Client: The target is a Rickettsia protein containing an AsnC/Lrp transcription regulator ligand-binding domain.

Target sequence: MKKKENEQIYKTAFQGLSYIVIRFKKIDFDIILPFIKKFINLDKSCVHIYTDSFLVNIAIMIPELREKVIPFLKKTKSPYLKEIQALNH

Starting nanobody, numbered sequentially: QVQLVESGGGLVQPGGSLRLSCAASGFTSDIYQSAWFRQAPGKEREGVSWLFRGDGVTTYVDSVKDRFTISRHNANNTVYLQMNMLKPEDTAIYYCAATESDGFFFFARGYDYWGQGTQVTVSS

Predicted structure:
């Protein structure tokens, strides 16, 4: 399997998870937490970007998880961190 | 070349309704994300409503939920924002925005294409 095809699989998986978060406005954070921790430290541009995008979508759509997600957005140095922090007020 | 043209703004009394239209042309795909943003005087531009992908996943900022409805009419490639129960705080310039990217973008910098804006004024 080529590296580019693996990146497309990860992109598709994270976009599917984002769709679920946006559509249903909930997710079991305890179940996804090991997944987030595994991928947040990968030094691959597409995996890192899609992990960050998924975390941003959680922070927007599920306010009760926002404070739990913010430390991960700081770790990814998310370009959306300031906008997410502004949503707290 | 992608173009977005808004129409339907105007002056309306509190409690009234308006329907904004955003006619789109020049997209290379049927699949694009649309959104409405607004900017009140002295405030930053804020997202109001999002229509993700052509299959109709929608969401709204809390202040307009249950009053505003975003929809797309594919036959004429037009996105609408139906605004009911309008309040003075809804007064703003409303901007149609779109992107061909397949992500889920909520903030203005995720959108590549913008209309020129249409004024909505809610006043007694």
């Amino acid at each position: 399997m080529k590296k580019k095809e693996n990146e497309q699989i990860y992109k598709t998986a994270f976009q599917g998870l984002s769709y679920i978060v946006i559509r249903f406005k909930k997710i079991d954070f305890d179940i996804i937490l090991p997944f987030i921790k595994k991928f947040i430290n990968l030094d691959k541009s597409c995996v890192h970007i899609y992990t960050d995008s998924f975390l941003v979508n959680i922070a927007i759509m599920i306010p009760e998880l926002r404070e739990k997600v913010i430390p991960f957005l700081k770790k990814t140095k998310s370009p959306y961190l300031k906008e997410i922090q502004a949503l707290n007020h | 070349q992608v173009q977005l043209v808004e129409s339907g703004g105007g002056l309306v009394q509190p409690g009234g309704s308006l329907r904004l239209s955003c006619a789109a042309s020049g997209f290379t795909s049927d699949i694009y994300q649309s959104a409405w943003f607004r900017q009140a005087p002295g405030k930053e531009r804020e997202g109001v409503s999002w229509l993700f992908r052509g299959d109709g996943v929608t969401t709204y900022v809390d202040s307009v939920k249950d009053r505003f409805t975003i929809s797309r009419h594919n036959a004429n490639n037009t996105v609408y924002l139906q605004m009911n129960m309008l309040k003075p705080e809804d007064t703003a310039i409303y901007y149609c925005a779109a992107t061909e990217s397949d992500g889920f973008f909520f903030f203005a910098r995720g959108y590549d294409y913008w209309g020129q804006g249409t004024q909505v004024t809610v006043s007694s």

Consultant: All structures and binding outcomes here come from computation, not measurement.

Client: The binder's F107, in CDR3, rests against target I60, Y80, E83 and I84. What happens to binding with F107V?

Consultant: Predicted binding deteriorates, and the variant has no reliable placement. Valine may be too short to span those helical residues.

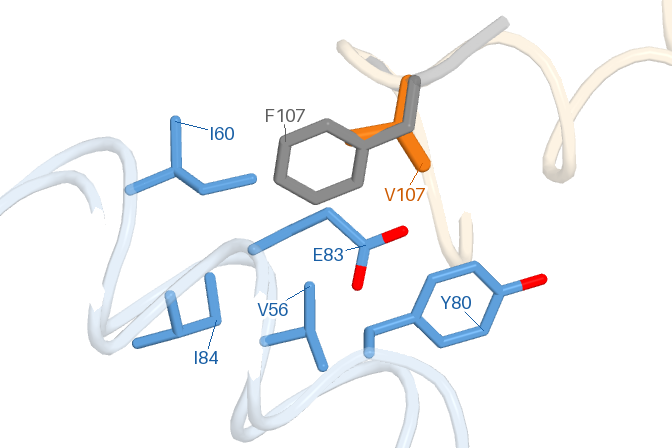
F107V beside target I60, Y80, E83 and I84, with the old side chain gray, the new orange and target residues blue. The close-ups each come from a single predicted structure, whose polar contacts are dashed; only those that persist from model to model count as bonds in the text.

Client: Tell me whether F107N, at the same site, gains or loses affinity.

Consultant: It loses predicted affinity, again without a trustworthy pose. A small polar amide probably suits this largely hydrophobic patch poorly.

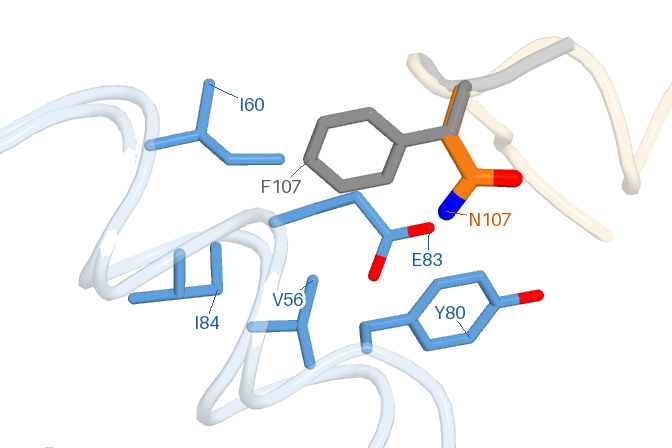
F107N laid onto the earlier design's pose, near target I60, Y80 and I84.

Client: Is F107Y predicted to strengthen or weaken binding?

Consultant: Neither; it stays about the same, so we keep F107. Tyrosine retains phenylalanine's contacts and adds target V56, suggesting that the shared ring is what matters.

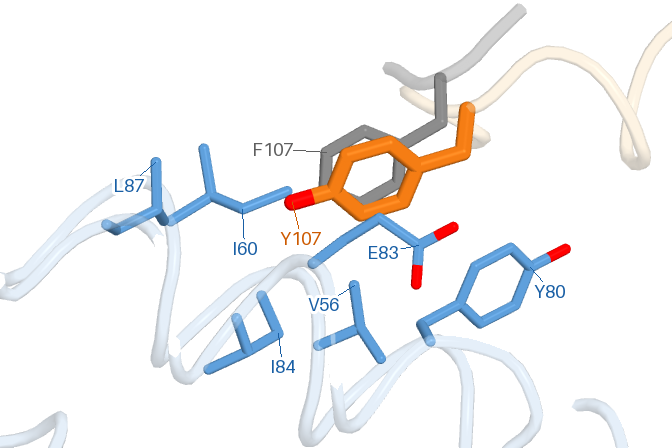
F107Y among target V56, I60, Y80, E83 and I84.

Client: The binder's F104, in CDR3, lies against target S18, Y19 and I22. What happens with F104D?

Consultant: Binding is expected to deteriorate, and no dependable pose emerges. Trading a ring for a charge beside Y19 and I22 is probably costly.

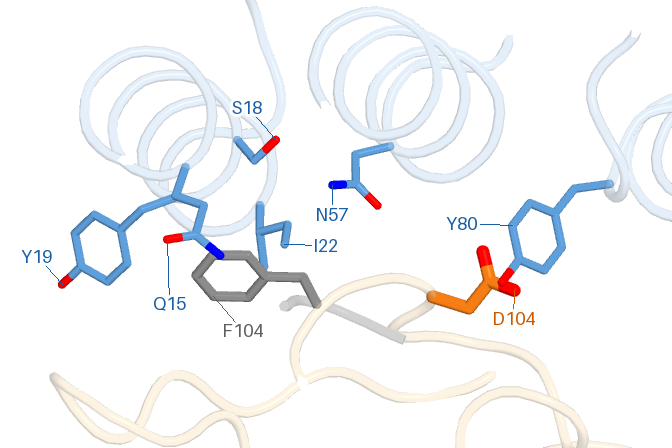
F104D laid onto the earlier design's pose, near target S18, Y19 and I22.

Client: In CDR2, the binder's V57 contacts target Y19. Does V57L gain or lose affinity?

Consultant: It gains a great deal of predicted affinity and becomes the working design. Leucine reaches target I22 and R23 as well as Y19, while the binder's D55 now touches and hydrogen-bonds to Y19. The extra length probably lets it cover more of this helix.

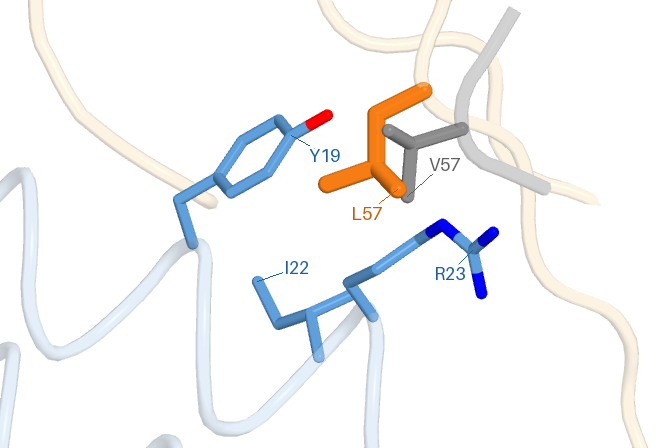
V57L beside target Y19, I22 and R23.

Client: The binder's G110, in CDR3, only grazes target Y80. Is G110D predicted to strengthen or weaken binding?

Consultant: To strengthen it, so the working design now carries V57L/G110D. Aspartate sits against Y80 and hydrogen-bonds to it, a likely source of the gain, since glycine has no side chain to offer.

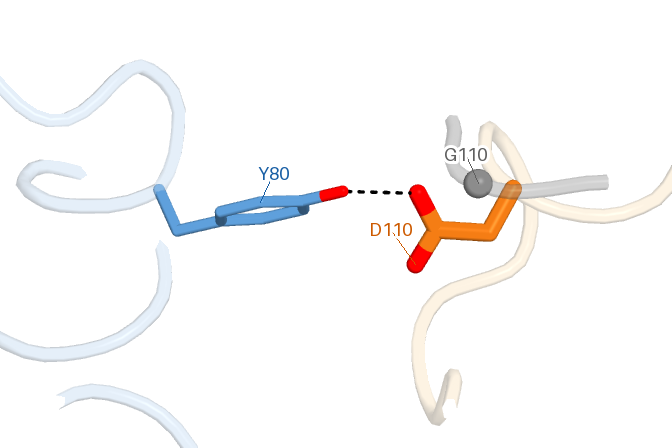
G110D beside target Y80.

Client: The binder's F106, in CDR3, contacts target I22, I60 and M61. What happens with F106L?

Consultant: Predicted binding deteriorates sharply. Leucine holds I60 and M61 but loses I22, so the ring may be needed to bridge these two parts of the target.

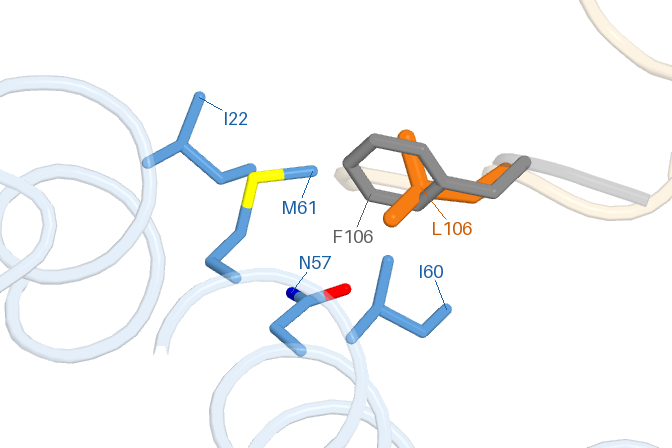
F106L with target I22, I60 and M61.

Client: The binder's R109, in CDR3, touches target P79 and Y80, hydrogen-bonds to the P79 backbone and forms a salt bridge with E83. Does R109I gain or lose affinity?

Consultant: Neither; modelled affinity is about unchanged, and R109 stays. Isoleucine keeps only the Y80 contact. The polar links may add little overall, perhaps because water competes for them.

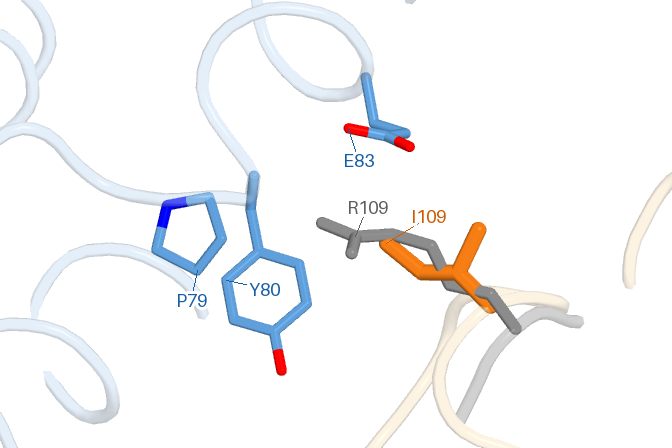
R109I near target P79, Y80 and E83.

Client: The binder's G103, in CDR3, just brushes target Q15. Is G103M predicted to strengthen or weaken binding?

Consultant: Neither, so glycine remains. Methionine reaches target I49, but that contact seems to bring no net benefit.

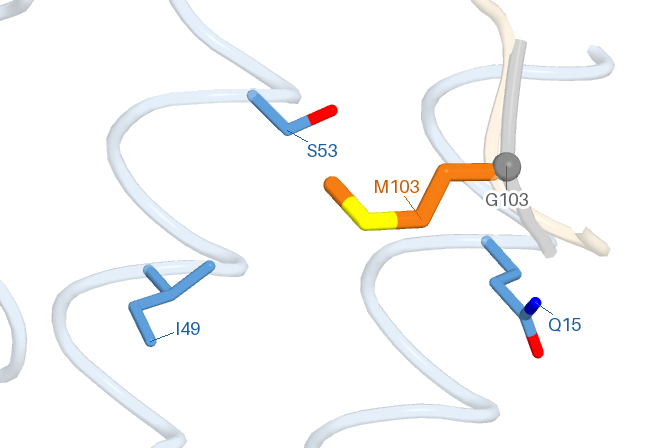
G103M near target Q15, I49 and S53.

Client: In the working design, F104 touches target Q15, S18, Y19 and I22. What happens with F104L?

Consultant: Predicted binding deteriorates. Leucine keeps all but Q15, and probably covers the helix less fully than a flat ring.

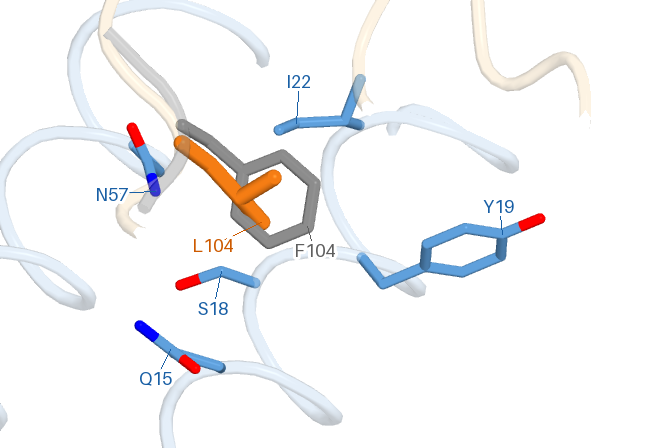
F104L beside target Q15, S18, Y19 and I22.

Client: The binder's F105, in CDR3, makes only marginal contact with target Y80. Does F105Y gain or lose affinity?

Consultant: Neither, by the prediction, and F105 stays. Tyrosine also just skims Y80, so its hydroxyl apparently has little to engage.

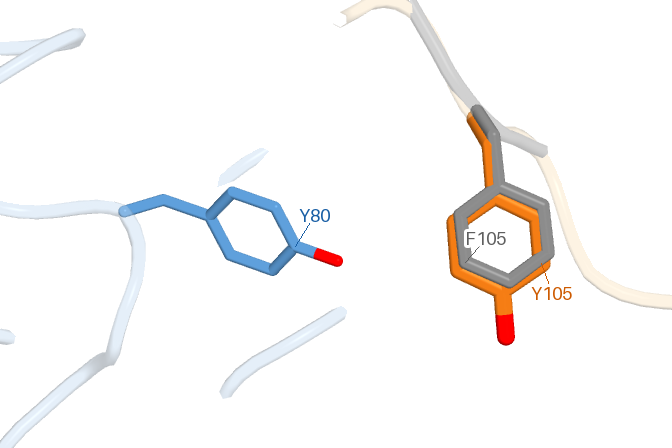
F105Y near target Y80.

Client: Back to F107, against target I60, Y80, E83 and I84. Is F107L predicted to strengthen or weaken binding?

Consultant: To weaken it. Leucine loses I84 while keeping the others, which suggests that hydrophobicity without a ring's reach is insufficient here.

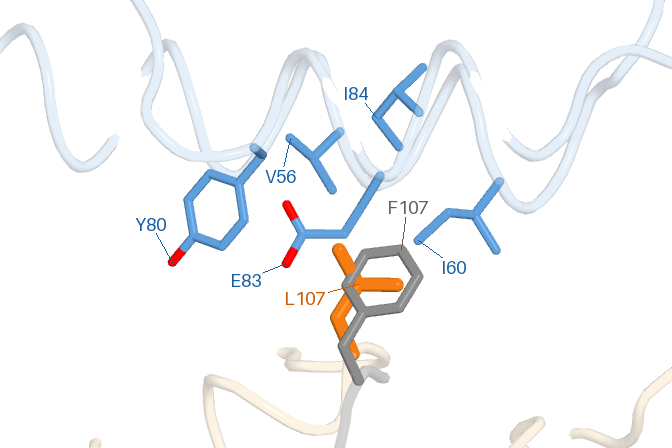
F107L among target I60, Y80, E83 and I84.

Client: The binder's F52, in CDR2, leans on target I22. What happens with F52L?

Consultant: Binding is expected to deteriorate. Leucine still touches I22, so the contacts don't explain the loss.

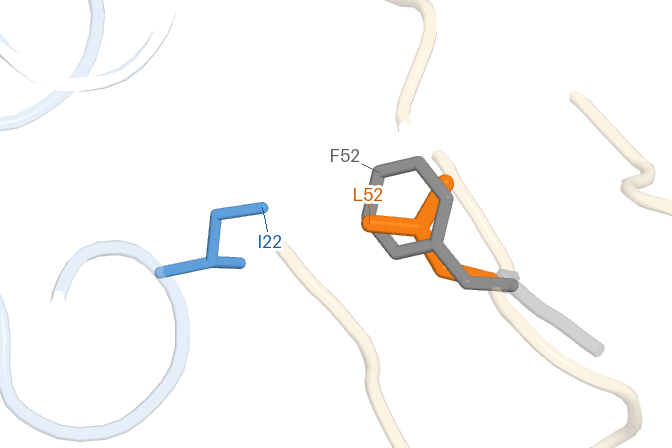
F52L beside target I22.

Client: Take F107V again, now on the V57L/G110D working design. Does it gain or lose affinity?

Consultant: It loses much of its predicted affinity. Of the ring's four target partners, only Y80 remains. New contacts, from binder T59 to target M61 and binder F106 to target N57, fail to compensate, probably because valine leaves so much of the patch uncovered.

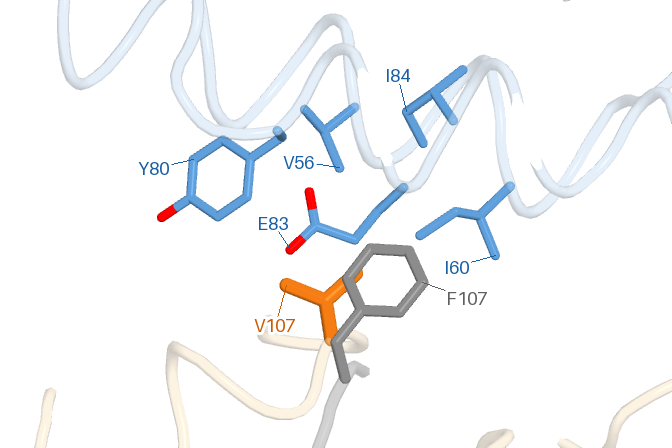
F107V with target I60, Y80, E83 and I84.

Client: Returning to F106, between target I22, I60 and M61, is F106Y predicted to strengthen or weaken binding?

Consultant: To weaken it. Tyrosine keeps I60 and M61 and hydrogen-bonds to target N57, but loses I22, while the binder's F107 loses target I84. Accommodating the hydroxyl may pull both rings out of position.

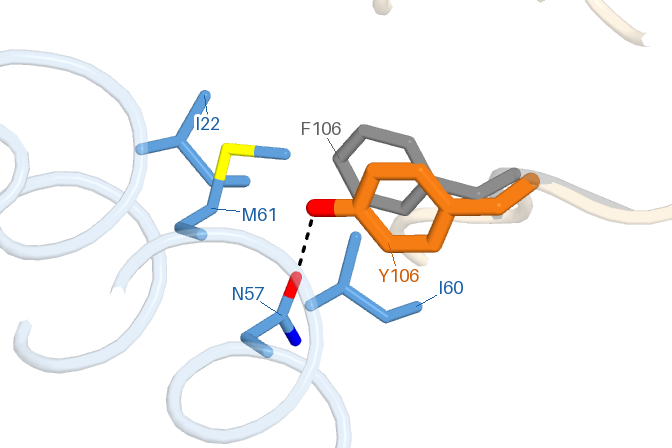
F106Y with target I22, N57, I60 and M61.

Client: What happens with F106V at that same site?

Consultant: Predicted binding deteriorates severely. Valine touches only target I60, despite new links elsewhere to target K25: a backbone hydrogen bond from binder Y60 and a salt bridge from binder D62. All three replacements of F106 lose I22, supporting the idea that this bridge matters.

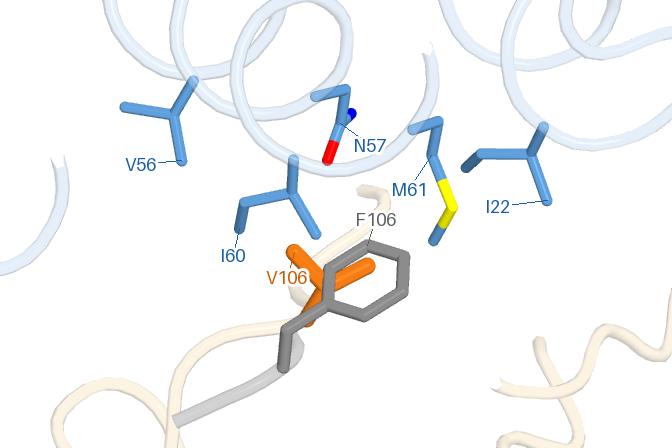
F106V with target I22, I60 and M61.

Client: Consider F104 again, along target Q15, S18, Y19 and I22. Does F104V gain or lose affinity?

Consultant: It loses heavily in the prediction. Valine leaves all four and meets target S53, V56 and Y80 instead. It may be too small to hold the loop against the original helix.

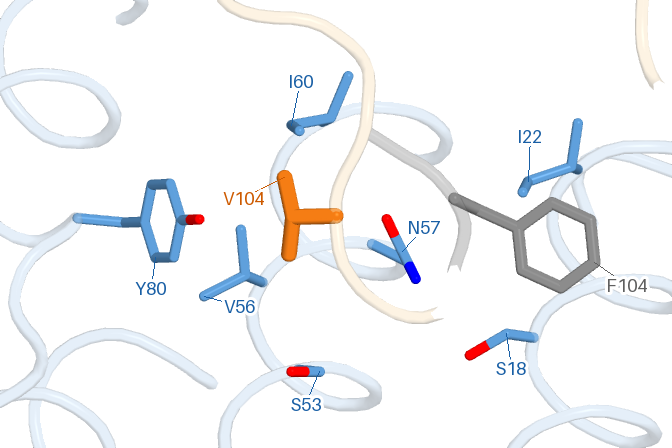
F104V with target S18, I22, S53, V56 and Y80.

Client: Is F104M, replacing the same ring, predicted to strengthen or weaken binding?

Consultant: To weaken it. Like leucine, methionine keeps target S18, Y19 and I22 but misses Q15. A flexible chain seems a poor substitute for a broad, rigid face.

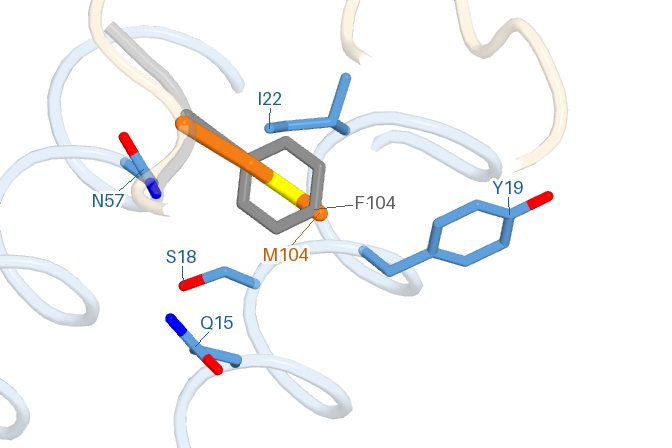
F104M beside target Q15, S18, Y19 and I22.

Client: The binder's L57 contacts target Y19, I22 and R23. What happens with L57F?

Consultant: Predicted binding deteriorates. Phenylalanine touches the same three residues, so the contacts give no explanation, though the bulkier ring may fit less comfortably.

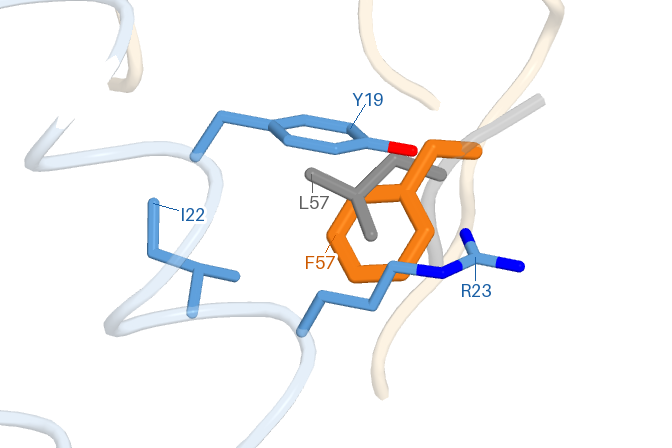
L57F beside target Y19, I22 and R23.

Client: Which design comes out best overall?

Consultant: The V57L/G110D variant. Its predicted binding is far better than that of the starting nanobody, with moderate confidence in the modelled interface.

Final sequence: QVQLVESGGGLVQPGGSLRLSCAASGFTSDIYQSAWFRQAPGKEREGVSWLFRGDGLTTYVDSVKDRFTISRHNANNTVYLQMNMLKPEDTAIYYCAATESDGFFFFARDYDYWGQGTQVTVSS

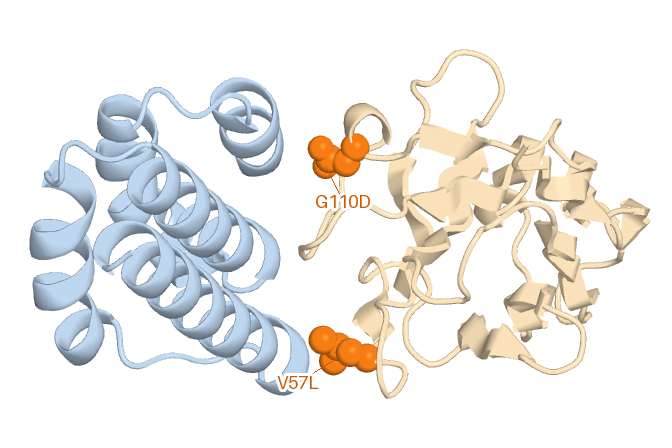
The whole final complex, with the target pale blue, the binder pale orange and the side chains of V57L/G110D as orange spheres.

Client: What does this target want from a binder?

Consultant: The predictions favor broad hydrophobic coverage of its helices, carried by three CDR3 rings. The binder's F104 lies along target Q15, S18, Y19 and I22; F106 bridges target I22 to I60 and M61; and F107 covers target I60, Y80, E83 and I84. Phenylalanine suits all three positions, with tyrosine tolerated at 107 but not at 106.

In CDR2, they favor F52 against target I22, and leucine over valine or phenylalanine at 57, facing target Y19, I22 and R23. At binder position 110, they favor aspartate hydrogen-bonding to target Y80. Binder positions 103, 105 and 109 look more permissive, though each has only one replacement to judge by.

They argue against swapping any of these rings for an aliphatic side chain, or placing a small polar or charged residue at 104 or 107. Nor does an added hydrogen bond or salt bridge appear to make up for lost hydrophobic contact.